Editing a nanobody against a DUF6883 domain protein

The target, a DUF6883 domain-containing protein from Chromatiaceae: MKIPNYSNAVVEARKVADYLLSLKHPEGESKARFFLGWGFSRRRWQLLASALTKHAEENDYSAAIQGKHGTKYVVVGSISAPKGTTPPIKTIWMVDDEEEYPRLITAYPES

The starting nanobody, numbered sequentially along its chain: QVQLVESGGGLVQAGGSLTLSCVASGRIDDIAAMGWFRQAPGKEREFVAAIRWFGVKTNYADSVKGRFTISRDDAKNTVYLQMNSLKPEETAVYYCAANEAFTVNGRESFYQYWGQGTQVTVSS

This is the structural model for those sequences.
Amino acid sequence: MKIPNYSNAVVEARKVADYLLSLKHPEGESKARFFLGWGFSRRRWQLLASALTKHAEENDYSAAIQGKHGTKYVVVGSISAPKGTTPPIKTIWMVDDEEEYPRLITAYPES
Amino acid sequence: QVQLVESGGGLVQAGGSLTLSCVASGRIDDIAAMGWFRQAPGKEREFVAAIRWFGVKTNYADSVKGRFTISRDDAKNTVYLQMNSLKPEETAVYYCAANEAFTVNGRESFYQYWGQGTQVTVSS
């Protein structure tokens, strides 16, 4: 099963450029070191956004976690990185109770 | 800081065709998608079509699928809407819009930048 409505998924520019690719973000710095090290960059943040949406399109979710305000979906699988590697990552998506589309919460290496 | 300018509107007979253009300028580095909305007299603005700047991904409202085609010219920072088999109920002001959310989702709240609109009138 893919996450619901994955074709309408949302990856916000600030989530990618200012969190997942930002060494200055206190919560995202460790994640940014991995994505930058794999060749992603803030100037071409759209490359990471594209890889993350493709990750959710191509892999089944491994968990669906019902919360107070919606359902979180966990997706595990490889992404294609600019340096030519295919590292395994985990992506977390939220579908709020009153919405019909998934939005990216975070992403990081699958250990 | 993004300016969107529409052109190509006008009067056309039912069953006819028209192409709209939208040129983006200014700080366009963060734009992830562009699209079209329309507002008929006395109605709420509704989604028509959107295209993502990276990767070939489009979305169309059900009412226009198969008749309208959205496309882009990256060199000119321009998006086109080819409208075929036009119906009188498609008379509206057509607005160009752009988002920073890397989505072709038709929800208006994702679009931060808007043009002034171009009138399309479809006569019976």
């Amino acid at each position: 099963m893919k996450i619901p409505n994955y074709s309408n998924a949302v990856v916000e520019a600030r989530k990618v450029a200012d969190y997942l690719l930002s060494l200055k973000h206190p919560e995202g710095e460790s994640k940014a070191r991995f994505f930058l090290g794999w060749g992603f960059s803030r100037r071409r943040w759209q490359l990471l956004a594209s890889a993350l949406t493709k990750h959710a399109e191509e892999n089944d979710y491994s968990a669906a976690i019902q919360g107070k305000h919606g359902t979180k979906y966990v997706v595990v699988g490889s992404i294609s990185a600019p340096k030519g590697t295919t590292p395994p990552i985990k992506t977390i998506w939220m579908v709020d109770d009153e919405e019909e589309y998934p939005r990216l919460i975070t992403a990081y290496p699958e250990s | 800081q993004v300016q969107l300018v529409e052109s190509g509107g006008g009067l056309v007979q039912a069953g006819g065709s028209l192409t709209l253009s939208c040129v983006a300028s200014g700080r366009i580095d963060d734009i992830a998608a562009m699209g079209w909305f329309r507002q008929a007299p006395g109605k709420e603005r509704e989604f028509v079509a959107a295209i993502r700047w990276f990767g070939v991904k489009t979305n169309y409202a059900d009412s226009v699928k198969g008749r309208f085609t959205i496309s882009r010219d990256d060199a000119k920072n321009t998006v086109y809407l080819q409208m075929n088999s036009l119906k009188p109920e498609e008379t509206a002001v057509y607005y160009c819009a752009a988002n920073e959310a890397f989505t072709v989702n038709g929800r208006e709240s994702f679009y931060q930048y808007w043009g002034q609109g171009t009138q399309v009138t479809v006569s019976s």

The target's site combines loop residues (Ser7 to Glu12, Glu99, Tyr101) with helical ones (Ala13, Trp45 to Leu47, Ala49, Ser50, Thr53, Glu57). The binder's CDR3 runs along the stretch from target Ala9 to Ala13 and reaches the helical surface, which CDR1 and CDR2 also touch. No measurements stand behind these structures or binding outcomes; all are predictions. Each step edits the incumbent, the best design so far.

Step 1. Binder Val104, in CDR3, has no steady target contact. Is Val104Arg harmful or helpful?

Result: Very harmful, the prediction says, and the start remains the incumbent. No reliable bound arrangement emerges, so contacts offer no explanation. A long, charged side chain may fit poorly here.

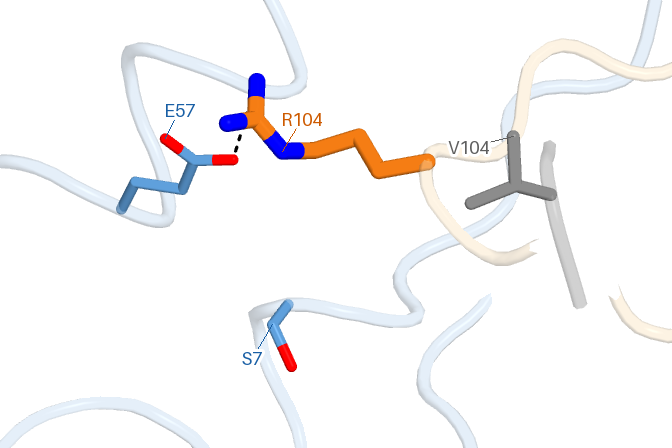
Val104Arg near target Ser7 and Glu57, with the old side chain gray, the new one orange and target residues blue. Each close-up shows one of several predicted models, with close polar atoms joined by dashes; the text counts only contacts that most of the models share.

Step 2. Binder Asn59, in CDR2, grazes target Asn8, while CDR3's Phe110 rests against target Val10 and Tyr101. Compared with the incumbent, do Asn59Asp and Phe110Trp together improve binding?

Result: No, predicted binding declines sharply, and both are discarded. The complex cannot be modelled with confidence. The added charge, the larger ring or both could be responsible.

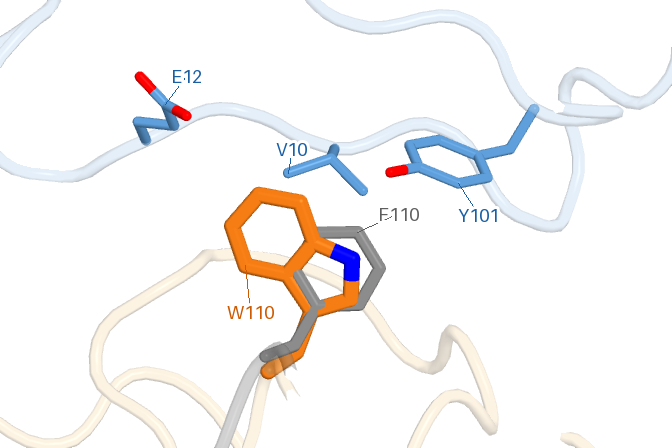
Phe110Trp with target Val10, Glu12 and Tyr101.

Step 3. Binder Phe102, in CDR3, nestles among target Val11, Trp45, Gln46, Ala49, Ser50 and Thr53. If we introduce Phe102Val, does binding go down?

Result: Yes, it is predicted to drop steeply, so Phe102 stays. No dependable placement is found. Valine probably fills too little of this broad patch.

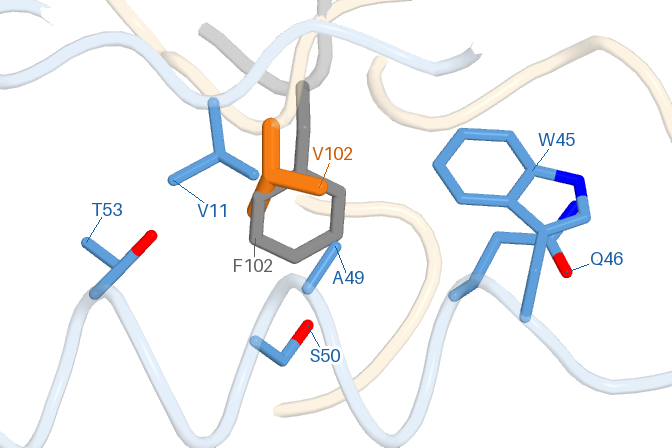
Phe102Val with target Val11, Trp45, Gln46, Ala49, Ser50 and Thr53.

Step 4. Binder Ala33, in CDR1, makes no lasting contact with the target. Does Ala33Gly harm or help?

Result: It helps greatly in the prediction and gives a new incumbent. Gly33 makes no steady contact either, but binder Asn105 gains a hydrogen bond to the backbone of target Asn8. Some contacts go, including the backbone bond from binder Ala101 to target Val11, which now pairs with binder Phe102. Losing a methyl group may let the loops settle differently.

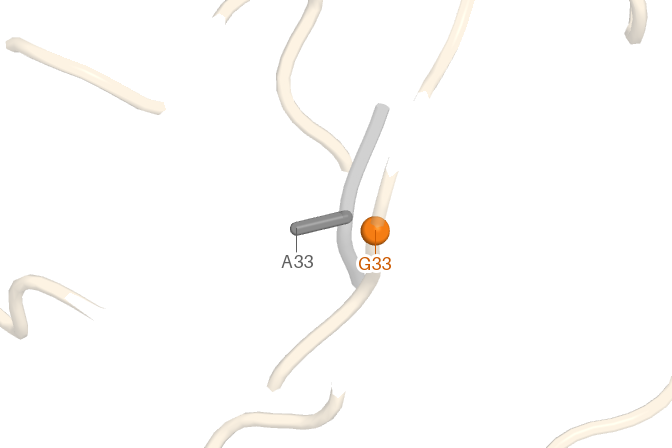
Ala33Gly, with no target residue close enough to be drawn.

Step 5. Binder Val104 now brushes target Ser7 and Asn8. Does Val104Arg improve on this incumbent?

Result: No, predicted binding declines sharply, and the edit is dropped. Arg104 lies against target Ser7 and hydrogen-bonds to its backbone, and binder Asn105 gains packing with target Asn8. These gains leave the decline unexplained.

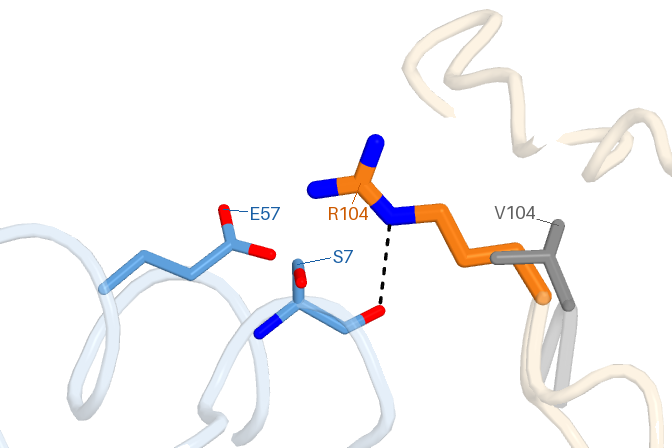
Val104Arg with target Ser7 and Glu57.

Step 6. Binder Phe54, in CDR2, leans on target Gln46, and binder Phe110 on target Val10 and Tyr101. If we introduce Phe54Tyr and Phe110Ser, does binding go down?

Result: Yes, predicted binding drops, and neither is kept. Tyr54 still meets target Gln46, but Ser110 has no steady contact, and binder Asn105 trades its hydrogen bond with target Asn8 for packing. Lost hydrophobic cover at 110 is a plausible cause, though neither edit is tested alone.

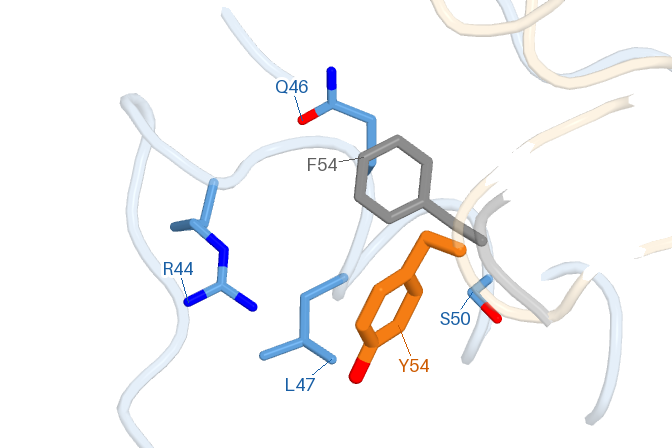
Phe54Tyr with target Arg44, Gln46, Leu47 and Ser50.

Step 7. Binder Phe102 now bonds backbone to backbone with target Val11, and its side chain touches Val11, Trp45, Ala49, Ser50 and Thr53. Is Phe102Val harmful or helpful here?

Result: Very harmful, by prediction, so the incumbent stands. Val102 keeps the backbone bond and meets target Trp45, Gln46 and Ala49, but loses packing with Val11, Ser50 and Thr53. Its shorter reach is the likely cost.

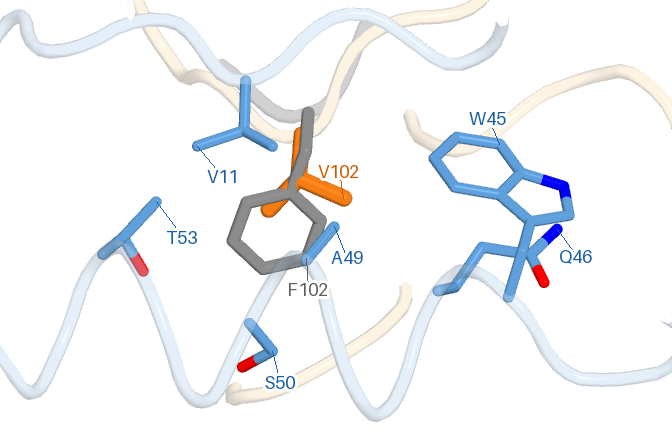
Phe102Val with target Val11, Trp45, Gln46, Ala49, Ser50 and Thr53.

Step 8. Binder Phe102 holds those same contacts, and binder Phe110 covers target Val10 and Tyr101. Do Phe102Val and Phe110Leu together bind better than the incumbent?

Result: Yes, predicted binding improves, and both are carried forward. Leu110 keeps both partners, and Val102 touches target Trp45, Gln46, Ala49 and Ser50. Binder Arg52 gains a hydrogen bond to target Thr53, and the backbone of binder Phe54 gains one to target Ser50. Since Phe102Val alone fares badly, Leu110 seems to make the difference, perhaps because a flexible hydrophobic side chain fits more easily than a ring.

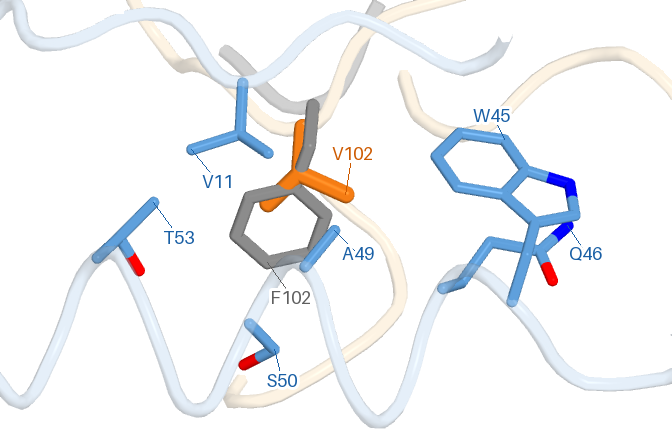
Phe102Val with target Val11, Trp45, Gln46, Ala49, Ser50 and Thr53.

Step 9. In CDR3, binder Glu100 pairs backbones with target Ala13, while binder Asn105 touches target Asn8 and hydrogen-bonds to its backbone. With Glu100Val and Asn105Val, does binding go down?

Result: Yes, it falls far in the prediction, and both are rejected. Val100 keeps the backbone pairing. Val105 contacts target Asn8, Val10 and Tyr101 but loses the hydrogen bond. Binder Leu110 also leaves target Tyr101, and binder Arg107 loses its bond to the backbone of target Glu99. Either edit could be responsible.

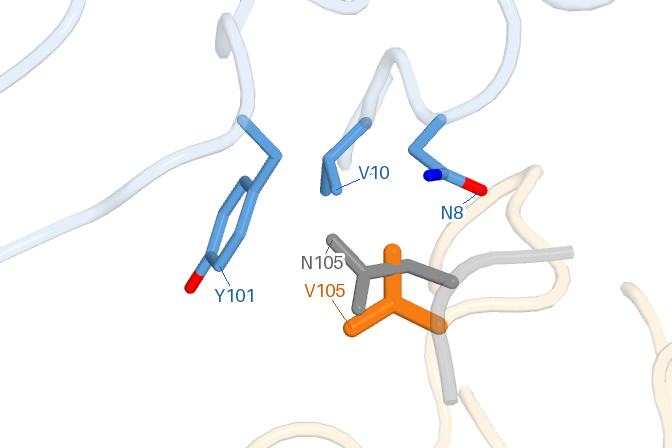
Asn105Val with target Asn8, Val10 and Tyr101.

Step 10. Binder Met34, in CDR1, has no steady target contact, and binder Glu100 has its backbone bond to target Ala13. Are Met34Ile and Glu100Val together harmful or helpful?

Result: Very harmful, as modelled, so neither stays. Ile34 remains out of contact and Val100 retains the bond, but binder Phe54 loses target Leu47 and Ser50, and binder Val102 loses Ser50 too. The branched side chains may shift the loops, but their effects cannot be separated.

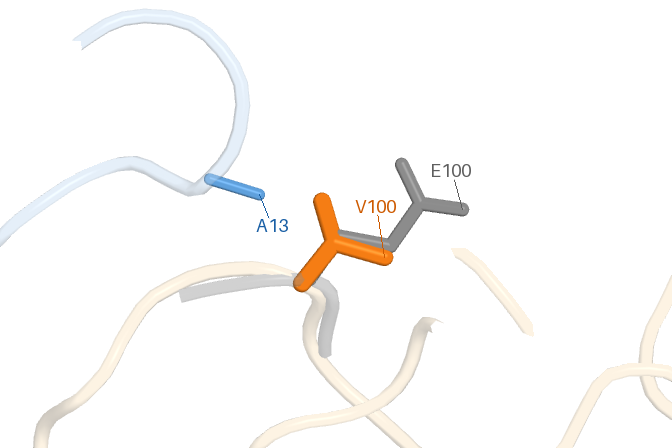
Glu100Val with target Ala13.

Step 11. Binder Asn105 still touches and hydrogen-bonds to target Asn8. Does Asn105Val alone improve on the incumbent?

Result: No, predicted binding declines sharply, and Asn105 stays. Val105 sits against target Asn8 and Tyr101 without the hydrogen bond, and binder Lys57 loses its salt bridge to target Glu57. Nonpolar contact apparently cannot replace the amide's bond to the target backbone.

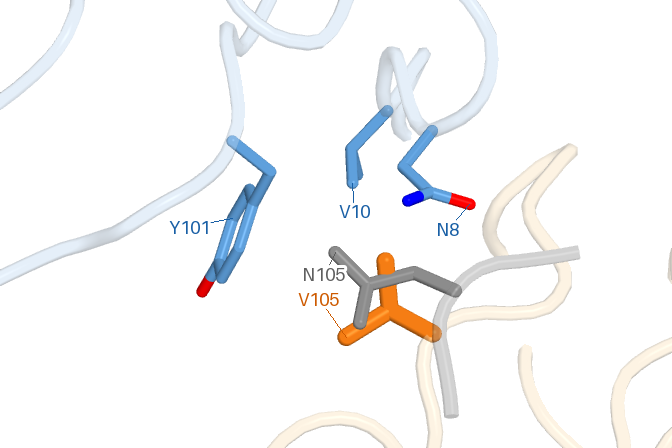
Asn105Val with target Asn8, Val10 and Tyr101.

Step 12. Binder Val104 still only skims target Ser7 and Asn8. If we introduce Val104Arg into this incumbent, does binding go down?

Result: Yes, predicted binding drops, and valine is retained. Arg104 bonds to the backbone of target Ser7, but the salt bridge from binder Lys57 to target Glu57 goes, as does some packing against target Leu47 and Ser50. Arginine's bulk or charge may unsettle its neighbors.

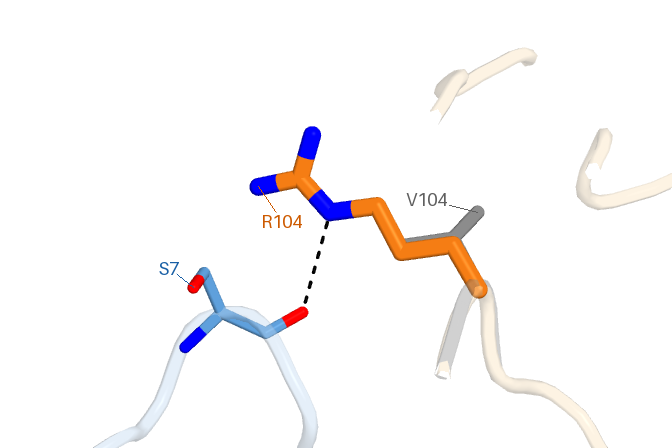
Val104Arg with target Ser7.

Step 13. Binder Val102 pairs backbones with target Val11 and touches Trp45, Gln46, Ala49 and Ser50. Is Val102Phe harmful or helpful?

Result: Helpful, the prediction says, and this becomes the incumbent. The ring keeps most of those contacts, giving up target Gln46 and reaching Thr53. The hydrogen bonds from binder Arg52 and Phe54 vanish, so fuller coverage of the patch seems to matter more. Step 8 probably gains in spite of its valine.

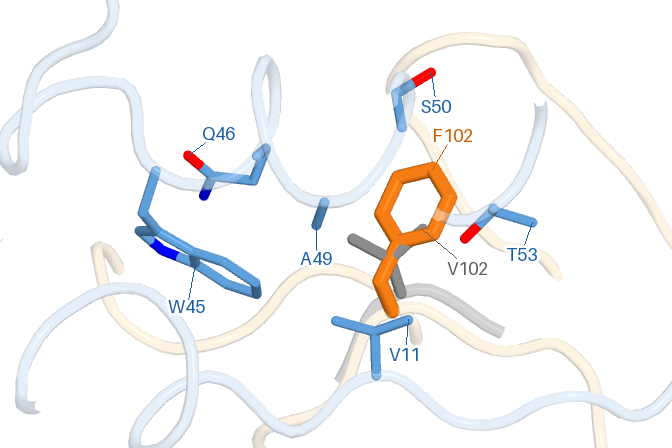
Val102Phe with target Val11, Trp45, Gln46, Ala49, Ser50 and Thr53.

Step 14. Binder Asp30, in CDR1, lightly touches target Ala13 and Trp45. Compared with the incumbent, does Asp30Leu improve binding?

Result: Yes, predicted binding improves, and the edit is kept. Leu30 touches the same residues just as lightly, so contacts do not explain the gain. An uncharged side chain may suit these nonpolar neighbors better.

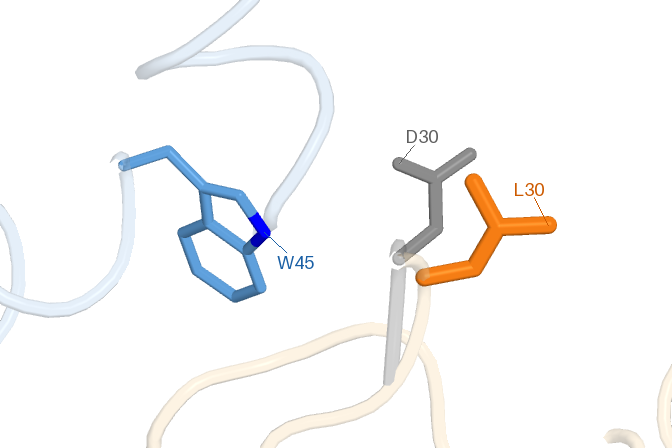
Asp30Leu with target Trp45.

Step 15. Binder Thr103, in CDR3, hydrogen-bonds to the backbone of target Ala9 and rests on Val10. If we introduce Thr103Val, does binding go down?

Result: Yes, it is predicted to drop steeply, so Thr103 stays. Val103 still meets target Val10, but the bond to Ala9 is gone, as are binder Asn105's bond to target Asn8 and binder Arg107's packing with target Glu99. Valine has nearly threonine's shape, which points to the missing hydroxyl.

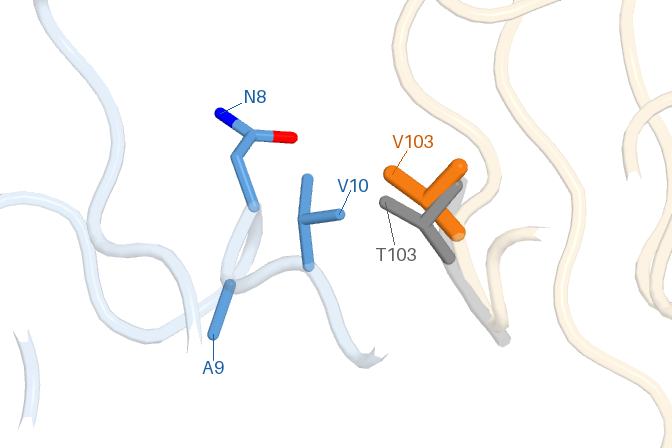
Thr103Val with target Asn8, Ala9 and Val10.

Step 16. Binder Asn59 makes only glancing contact with target Asn8. Does Asn59Ala harm or help?

Result: It harms predicted binding and is discarded. Ala59 has no steady target contact, suggesting that even this light polar touch contributes.

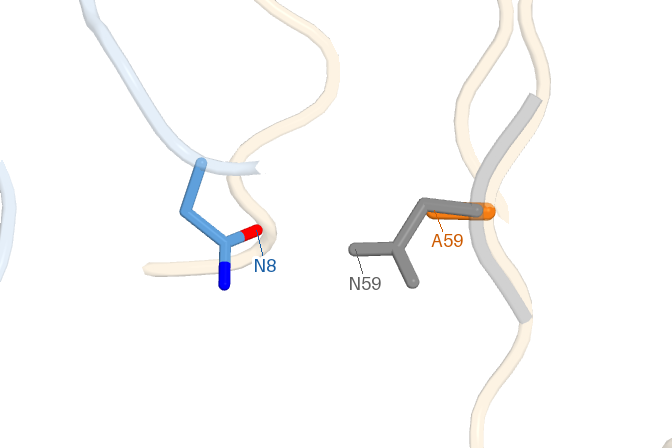
Asn59Ala with target Asn8.

The best design is the one from step 14, which carries Asp30Leu, Ala33Gly and Phe110Leu. It has a confidently modelled interface and is predicted to bind far better than the start.

Its sequence: QVQLVESGGGLVQAGGSLTLSCVASGRIDLIAGMGWFRQAPGKEREFVAAIRWFGVKTNYADSVKGRFTISRDDAKNTVYLQMNSLKPEETAVYYCAANEAFTVNGRESLYQYWGQGTQVTVSS

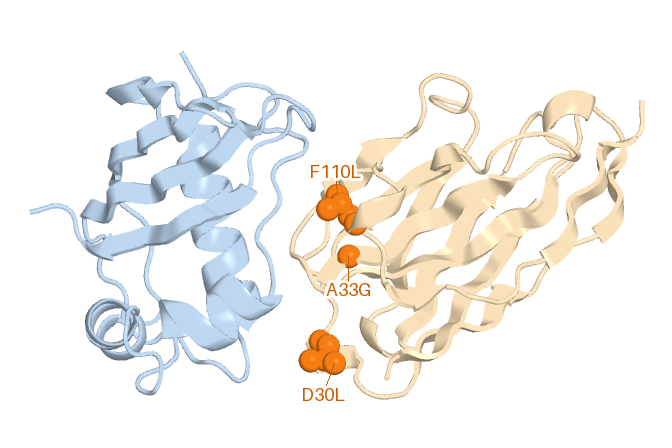
The whole final complex, with the target pale blue, the binder pale orange and side chains that differ from the start as orange spheres.

The predictions favor a CDR3 that hydrogen-bonds along the target's backbone: binder Glu100 and Phe102 pair their backbones with target Ala13 and Val11, while the polar Thr103 and Asn105 bond to target Ala9 and Asn8. They favor a large aromatic side chain at binder 102, against target Trp45, Ala49, Ser50 and Thr53, and leucine at binder 110, over target Val10 and Tyr101. Binder Phe54 on target Gln46 and Leu47, Asp29 and Ala32 at target Trp45, and Arg107 at target Glu99 complete the interface. Around it, the binder does best with glycine at 33, leucine at 30 and asparagine at 59.

The predictions argue against arginine at binder 104, valine at 102, 103 or 105, and alanine at 59. Tryptophan or serine at 110, valine at 100, isoleucine at 34, tyrosine at 54 and aspartate at 59 appear only in losing pairs, so their individual effects remain uncertain.